The target is a bacterial PIN domain-containing protein.

Target sequence: MDYVTDTHSLVWYFTDDSRLSSNALNAFQTSETEGTVFVPAVVLAEIMFIARKGRITLSFDDTLKRIEESDNFEIAPLNAEILRTADKIEAELEMHDRIIVATALHYEASLITKDDILLKSGIVQTVW

Starting minibinder sequence: QTAGERVVEILNEDYGIENADPEYYQAFVEAVAEYDEAKNAGASSDELADKRQAAINAFRALLSKEGLFSSFIFFELKWLLLSQ

Here is the predicted structure of the unmutated complex.
Amino acid sequence: MDYVTDTHSLVWYFTDDSRLSSNALNAFQTSETEGTVFVPAVVLAEIMFIARKGRITLSFDDTLKRIEESDNFEIAPLNAEILRTADKIEAELEMHDRIIVATALHYEASLITKDDILLKSGIVQTVW
Amino acid sequence: QTAGERVVEILNEDYGIENADPEYYQAFVEAVAEYDEAKNAGASSDELADKRQAAINAFRALLSKEGLFSSFIFFELKWLLLSQ
């Protein structure tokens, strides 16, 4: 089973934060033995933004290092193929969420997210 | 200090939104307070999602009134609200 993570989920996983749900934690942990968690490039951009503001203890460099050191993570690049997928989504999604959902569609992966708008969208399978 | 008051304080420090049009600023502060109150009262996930969206919409209106736009500032509000 492959997953795509959003920003809250990834940060809470990397910081061992109890706000991560048990199902989301299980998805990350299952990926340690089989499958992949894709990290959309926009999620990394968001982490860079909030880390610079000191809102989290996780730095951007530490985030990249943890991804690089773990076999189960892959950075999903933002490219024209994903953007074509994003453009076809008929739901009214904010730009970052539209890209994250399109990444999940592209990789045929389940999205790890707490965001009720995304959970209720029905566009992709979600985990929370 | 409530979690919602902390969210507003952070955005004031980062973006000076307290200097925005008073009507739009007050509408935003009230929307955040309603989200905070609903969360503390144990409201359903559907009600919390609606109130979170109302706070986001009020913030969008505030930024639009002031001639500001940033997809990352909208993400930051969502980050702060969902992190409660």
């Amino acid at each position: 089973m492959d997953y795509v993570t959003d920003t809250h989920s990834l940060v809470w996983y990397f910081t061992d934060d109890s706000r991560l749900s048990s199902n989301a934690l299980n998805a990350f942990q299952t990926s340690e033995t089989e499958g992949t968690v894709f990290v959309p490039a926009v999620v990394l951009a968001e982490i860079m933004f909030i880390a610079r503001k000191g809102r989290i203890t996780l730095s951007f460099d530490d985030t990249l290092k943890r991804i690089e050191e773990s076999d189960n993570f892959e950075i999903a690049p933002l490219n024209a193929e994903i953007l074509r997928t994003a453009d076809k989504i008929e739901a009214e999604l904010e730009m970052h969420d539209r890209i994250i959902v399109a990444t999940a569609l592209h990789y045929e992966a389940s999205l790890i997210t707490k965001d009720d708008i995304l959970l209720k969208s029905g566009i992709v399978q979600t985990v929370w | 200090q409530t979690a919602g008051e902390r969210v507003v304080e952070i955005l004031n420090e980062d973006y000076g939104i307290e200097n925005a049009d008073p009507e739009y600023y007050q509408a935003f502060v009230e929307a955040v307070a309603e989200y905070d109150e609903a969360k503390n009262a144990g409201a359903s996930s559907d009600e919390l999602a609606d109130k979170r969206q109302a706070a986001i919409n009020a913030f969008r209106a505030l930024l639009s009134k002031e001639g500001l736009f940033s997809s990352f500032i909208f993400f930051e509000l969502k980050w702060l609200l969902l992190s409660q």

All structures and outcomes described here are computed predictions, not measurements.

## Variant 1: W79L

Q: On binder helix 4, W79 packs against target T7, H8, V11, I50 and I56, with a backbone hydrogen bond to H8. True or false: W79L is predicted to favor binding.

A: False; predicted binding is far weaker, and the starting sequence remains the working design. The variant cannot be placed reliably, but leucine is probably too short to fill this largely nonpolar pocket.

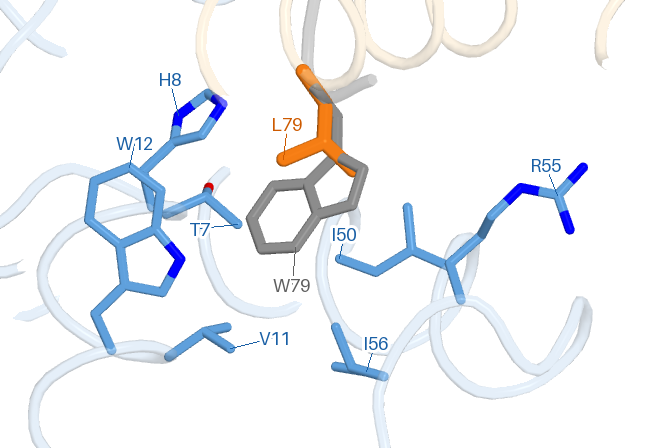
W79L near target H8, V11 and I50, with the old side chain gray, the new one orange and target residues blue. In every panel, a dashed line is a polar contact in that particular model; a bond that most other predictions lack is treated as absent in the text.

## Variant 2: F75N

Q: One turn away, binder F75 rests against target T7, E46 and I50. What does F75N do to modelled binding?

A: Modelled binding becomes much weaker, so F75 stays. The new contacts are uncertain, but a small polar amide likely substitutes poorly for a ring that supplies nonpolar packing.

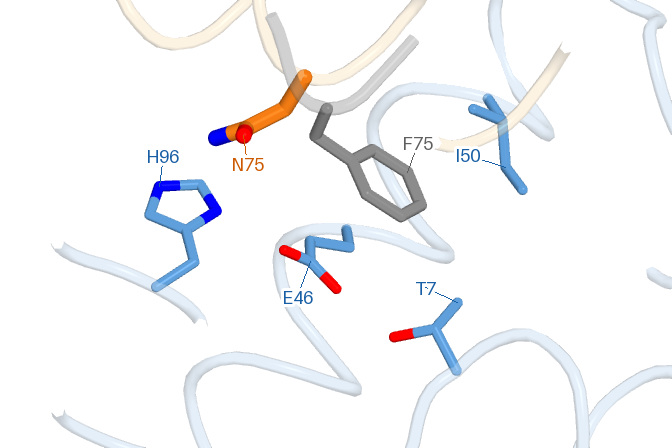
F75N, laid onto the earlier design's pose, near target T7, E46 and I50.

## Variant 3: E76P

Q: Binder E76, on helix 4, touches target F49 and K53 and forms a salt bridge with R55. Does E76P reduce the predicted hold?

A: Yes, the predicted hold is reduced, and E76 stays. No dependable bound arrangement emerges. Proline removes the negative charge and lacks a backbone amide hydrogen, so it may also distort the helix.

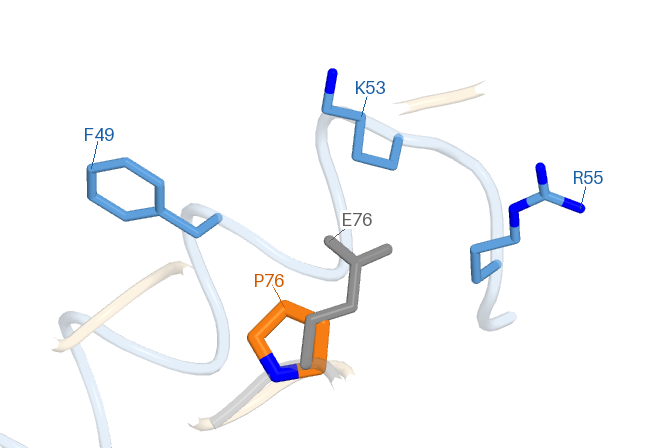
E76P beside target F49, K53 and R55.

## Variant 4: W79M

Q: Binder W79 occupies the pocket formed by target T7, H8, V11, I50 and I56. Could W79M tighten the computed hold?

A: No, the computed hold stays similar, and W79 is kept. Methionine still reaches target H8, V11 and I50, though binder S71 loses its hydrogen bond to target H96 and binder E76 leaves target F49. A long, flexible, nonpolar chain apparently fills enough of the pocket.

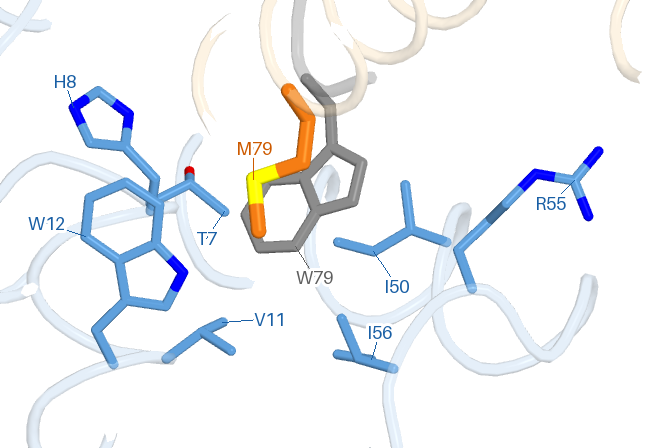
W79M among target T7, H8, V11, I50 and I56.

## Variant 5: F75R

Q: Binder F75 contacts the target's acidic E46, along with T7 and I50. Could F75R cost the binder some predicted grip?

A: Yes, the predicted grip loosens, and the replacement is dropped. Arginine's placement is unresolved; burying its charge may cost more than any pairing with target E46 returns.

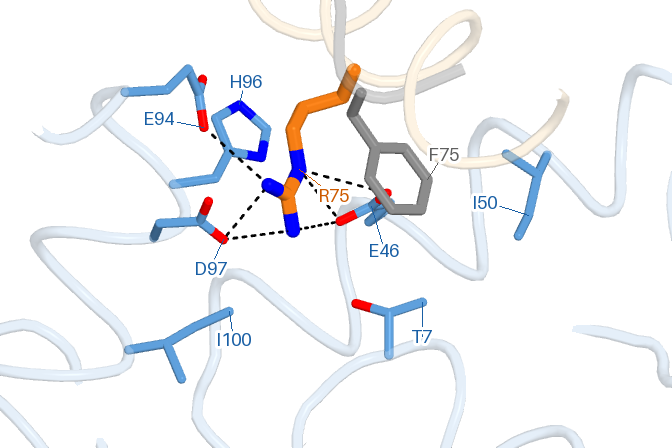
F75R with target T7, E46, I50 and D97.

## Variant 6: W79I

Q: The rings of binder W79 meet the target's aliphatic V11, I50 and I56. True or false: W79I would favor modelled binding.

A: False; it strongly disfavors modelled binding, so W79 remains. There is no trustworthy geometry to inspect. Isoleucine, branched like leucine, probably lacks methionine's reach, suggesting that hydrophobicity alone is insufficient.

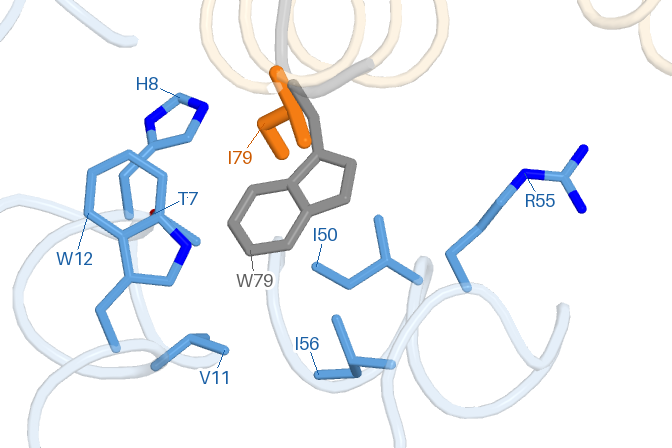
W79I near target V11, I50 and I56.

## Variant 7: S45I

Q: On binder helix 3, S45 only grazes target D116. What consequence does S45I have for predicted binding?

A: Predicted binding becomes much stronger, and S45I enters the working design. Isoleucine packs against target D116 and L119. Binder Y35 gains a hydrogen bond to target D116, while binder L48 and A49 meet target D116 and I117, respectively. The larger nonpolar side chain seems to seat helix 3 against this patch.

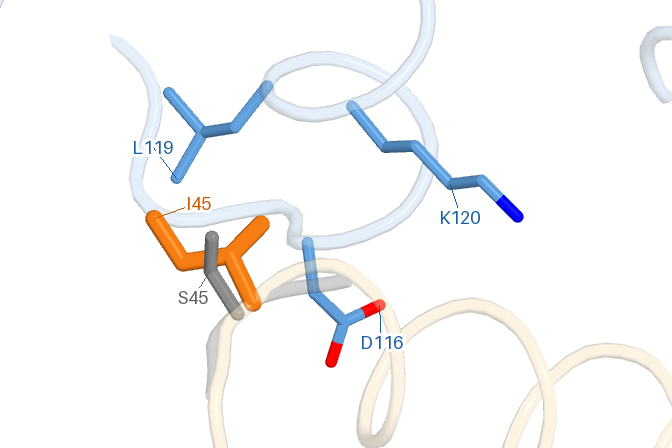
S45I near target D116, L119 and K120, with the old binder laid onto the new pose.

## Variant 8: F75I

Q: Binder F75 now lies against target T7, E46, F49 and I50. Does F75I weaken the computed hold?

A: No, the computed hold is about the same, and F75 is retained. Isoleucine contacts target E46, F49 and H96. Among other shifts, binder K78 gains a salt bridge to target E46, and binder S71 loses contact with target H96. Given the asparagine and arginine results, nonpolar character may matter more here than aromaticity.

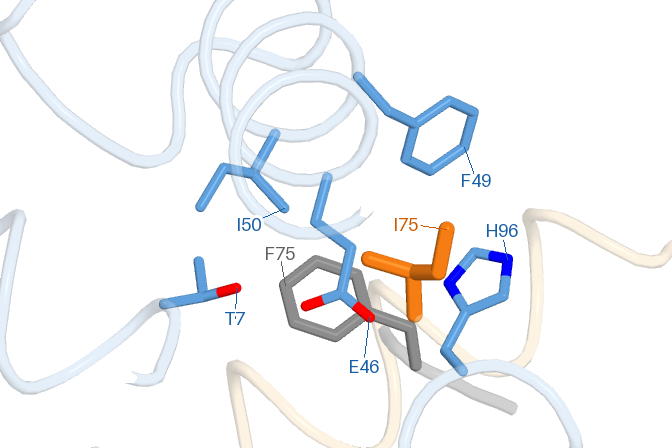
F75I beside target E46, F49 and H96.

## Variant 9: S71P

Q: Binder S71, on helix 4, touches target H96 and hydrogen-bonds to it. Could S71P give a tighter predicted hold?

A: Yes, a far tighter hold is predicted, and S71P joins the working design. Proline makes no persistent target contact, so contacts do not explain the gain. It may stiffen the beginning of the helix, where proline is more easily accommodated than in the middle.

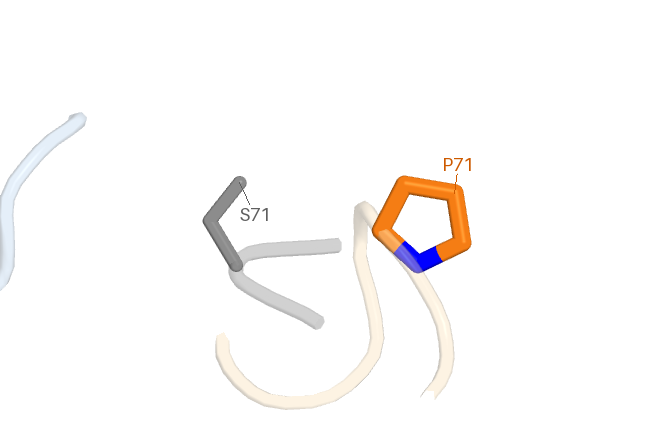
S71P, with the old binder laid onto the new pose and no target residue close enough to draw.

## Variant 10: W79N

Q: Binder W79 still spans target T7, H8, V11, I50 and I56. Could W79N cost some of the modelled grip?

A: Yes, the modelled grip loosens greatly, so W79 stays. Asparagine touches and hydrogen-bonds to target H8 but misses the rest of the pocket. That polar contact apparently cannot replace the nonpolar packing.

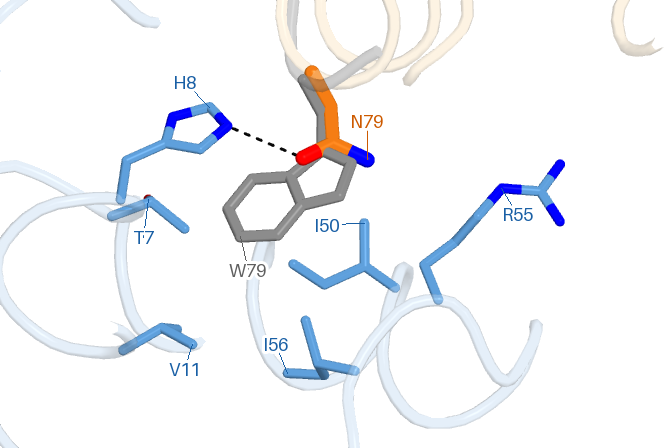
W79N near target H8, V11, I50 and I56.

## Variant 11: E76D

Q: Binder E76 packs against target F49 and K53 and now forms salt bridges with K53 and R55. True or false: E76D is expected to favor binding.

A: False; expected binding is essentially unaffected, and E76 remains. Aspartate keeps target F49 and R55 but loses K53, which trades its salt bridge with binder D14 for packing with binder Y15. The surviving charge pair with target R55 may suffice.

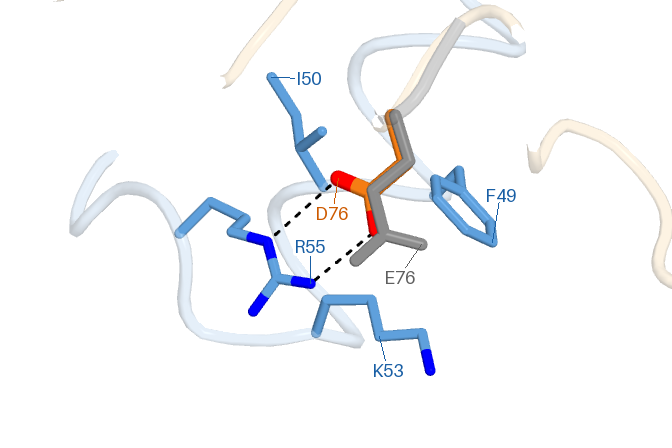
E76D beside target F49, K53 and R55.

## Variant 12: N57K

Q: Binder N57, on helix 3, has no lasting contact with the target. How does N57K affect predicted binding?

A: Predicted binding hardly changes, and the replacement is not kept. Binder Q53 gains a hydrogen bond to the backbone of target E92, but lysine itself finds no stable partner, probably because it lies outside the interface.

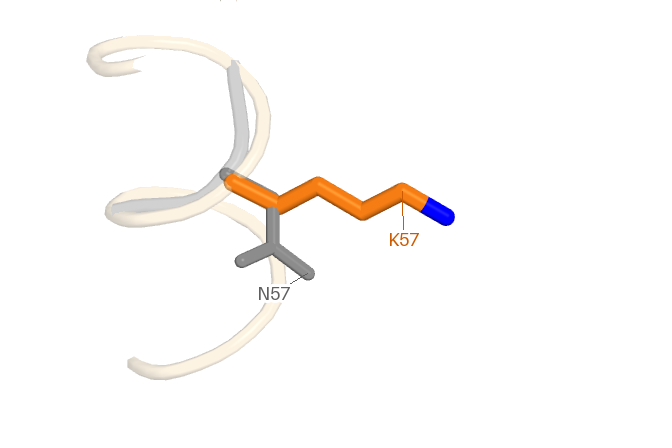
N57K, with no target residue near enough to show.

## Variant 13: F74V

Q: On binder helix 4, F74 leans against target E94. Does F74V reduce the computed hold?

A: No, the computed hold becomes firmer, and F74V enters the working design. Valine still touches target E94. Binder I56 and P71 gain contacts with target E94 and H96, respectively, although binder Y35 loses its hydrogen bond to target D116 and binder F75 leaves target F49. Removing bulk may let neighboring residues settle closer.

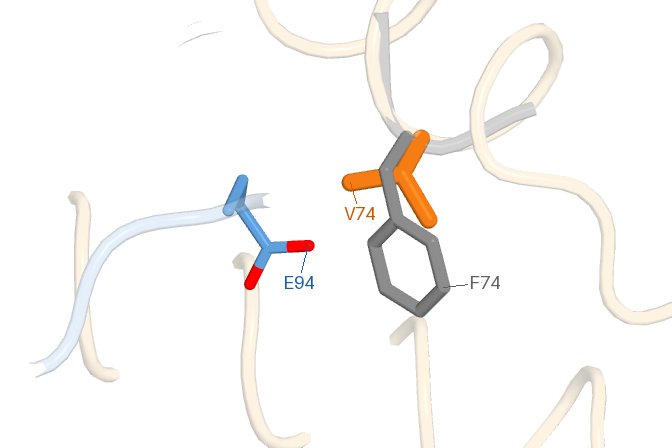
F74V next to target E94.

## Variant 14: L80E

Q: Binder L80, on helix 4, only brushes target R55. Could L80E tighten the modelled hold?

A: No, the modelled hold stays similar, so L80 remains. Glutamate forms a salt bridge with target R55, binder Y35 regains its bond to target D116, and binder L82 adds a backbone hydrogen bond to target K114. The cost of drawing charged groups away from water may offset these gains.

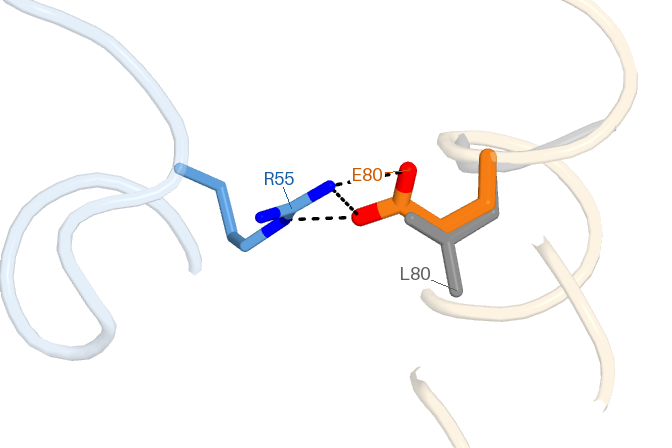
L80E next to target R55.

## Variant 15: L80R

Q: Binder L80 again starts in marginal contact with target R55. Could L80R loosen the predicted grip?

A: Yes, the predicted grip loosens sharply, and the replacement is dropped. Arginine puts a positive charge beside target R55, and binder R52, E76 and K78 lose some packing, though binder R60 gains some. Repulsion likely unsettles the wider interface.

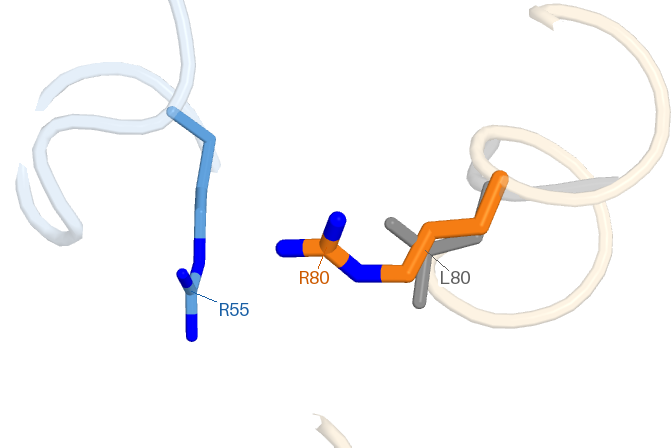
L80R next to target R55.

## Variant 16: E76D

Q: With V74 in the binder, its E76 still engages target F49, K53 and R55. What does E76D do to computed binding in this setting?

A: Computed binding is again about the same, and E76 stays. Aspartate retains target F49 and R55, while target K53 loses its polar links to binder D14 and Y15 but packs against Y15. Charge seems more important here than length.

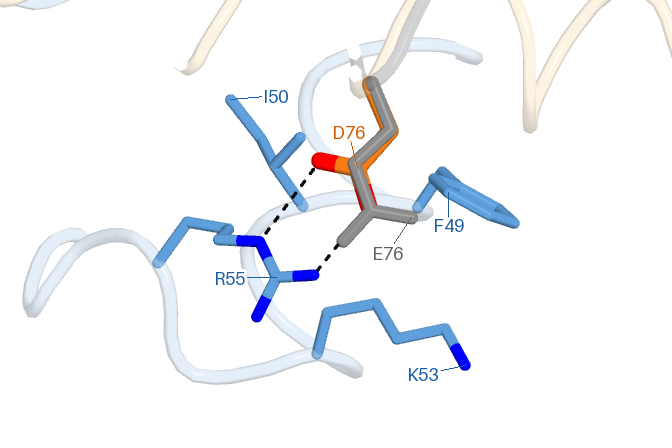
E76D with target F49, I50, K53 and R55.

## Variant 17: D46T

Q: Binder D46, on helix 3, rests against target K120. Does D46T lessen the predicted hold?

A: No, the predicted hold is essentially unaffected, and D46 is kept. Threonine also packs against target K120. The aspartate's starting salt bridge is already absent from the working design, which may explain why its charge is dispensable.

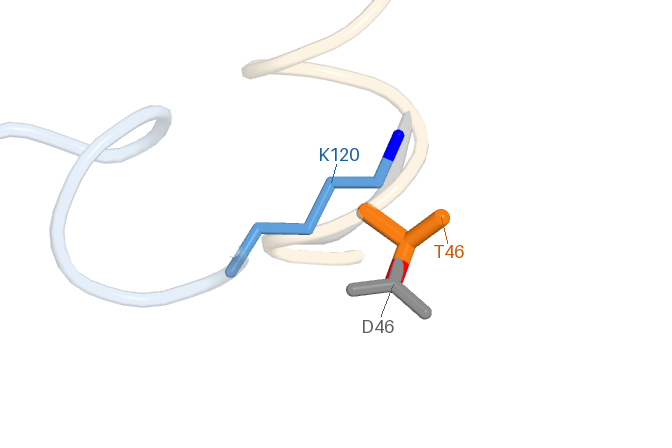
D46T next to target K120.

## What the predictions favor

The best design overall carries S45I, S71P and F74V, and is predicted to bind far better than the start, with a confidently modelled interface.

Final sequence: QTAGERVVEILNEDYGIENADPEYYQAFVEAVAEYDEAKNAGASIDELADKRQAAINAFRALLSKEGLFSPFIVFELKWLLLSQ

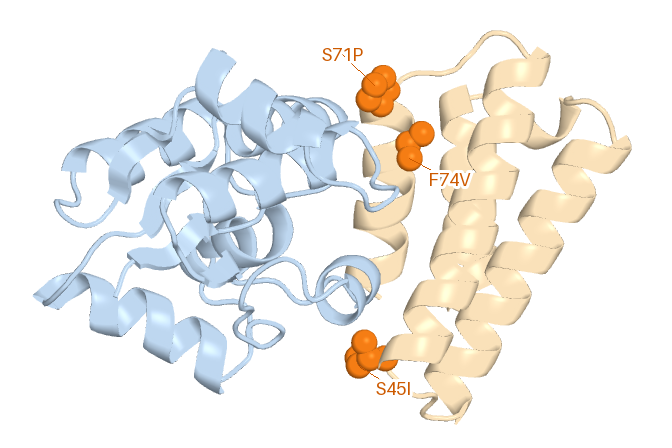
The final complex, with the target pale blue, the binder pale orange and side chains that differ from the start as orange spheres.

The predictions favor a nonpolar core on binder helix 4. Position 79 needs reach toward target H8, V11 and I50, which tryptophan or methionine supplies and leucine, isoleucine or asparagine apparently cannot. Binder position 75 accepts phenylalanine or isoleucine, but fares worse with asparagine or arginine. Near target R55, either acidic residue suits binder position 76; avoid proline there and arginine at position 80.

Around that core, the predictions favor isoleucine at binder position 45 against target D116 and L119, proline at binder position 71, and the smaller valine at binder position 74 beside target E94. Adding charge at binder position 57 or a salt bridge at 80 brings no clear predicted benefit.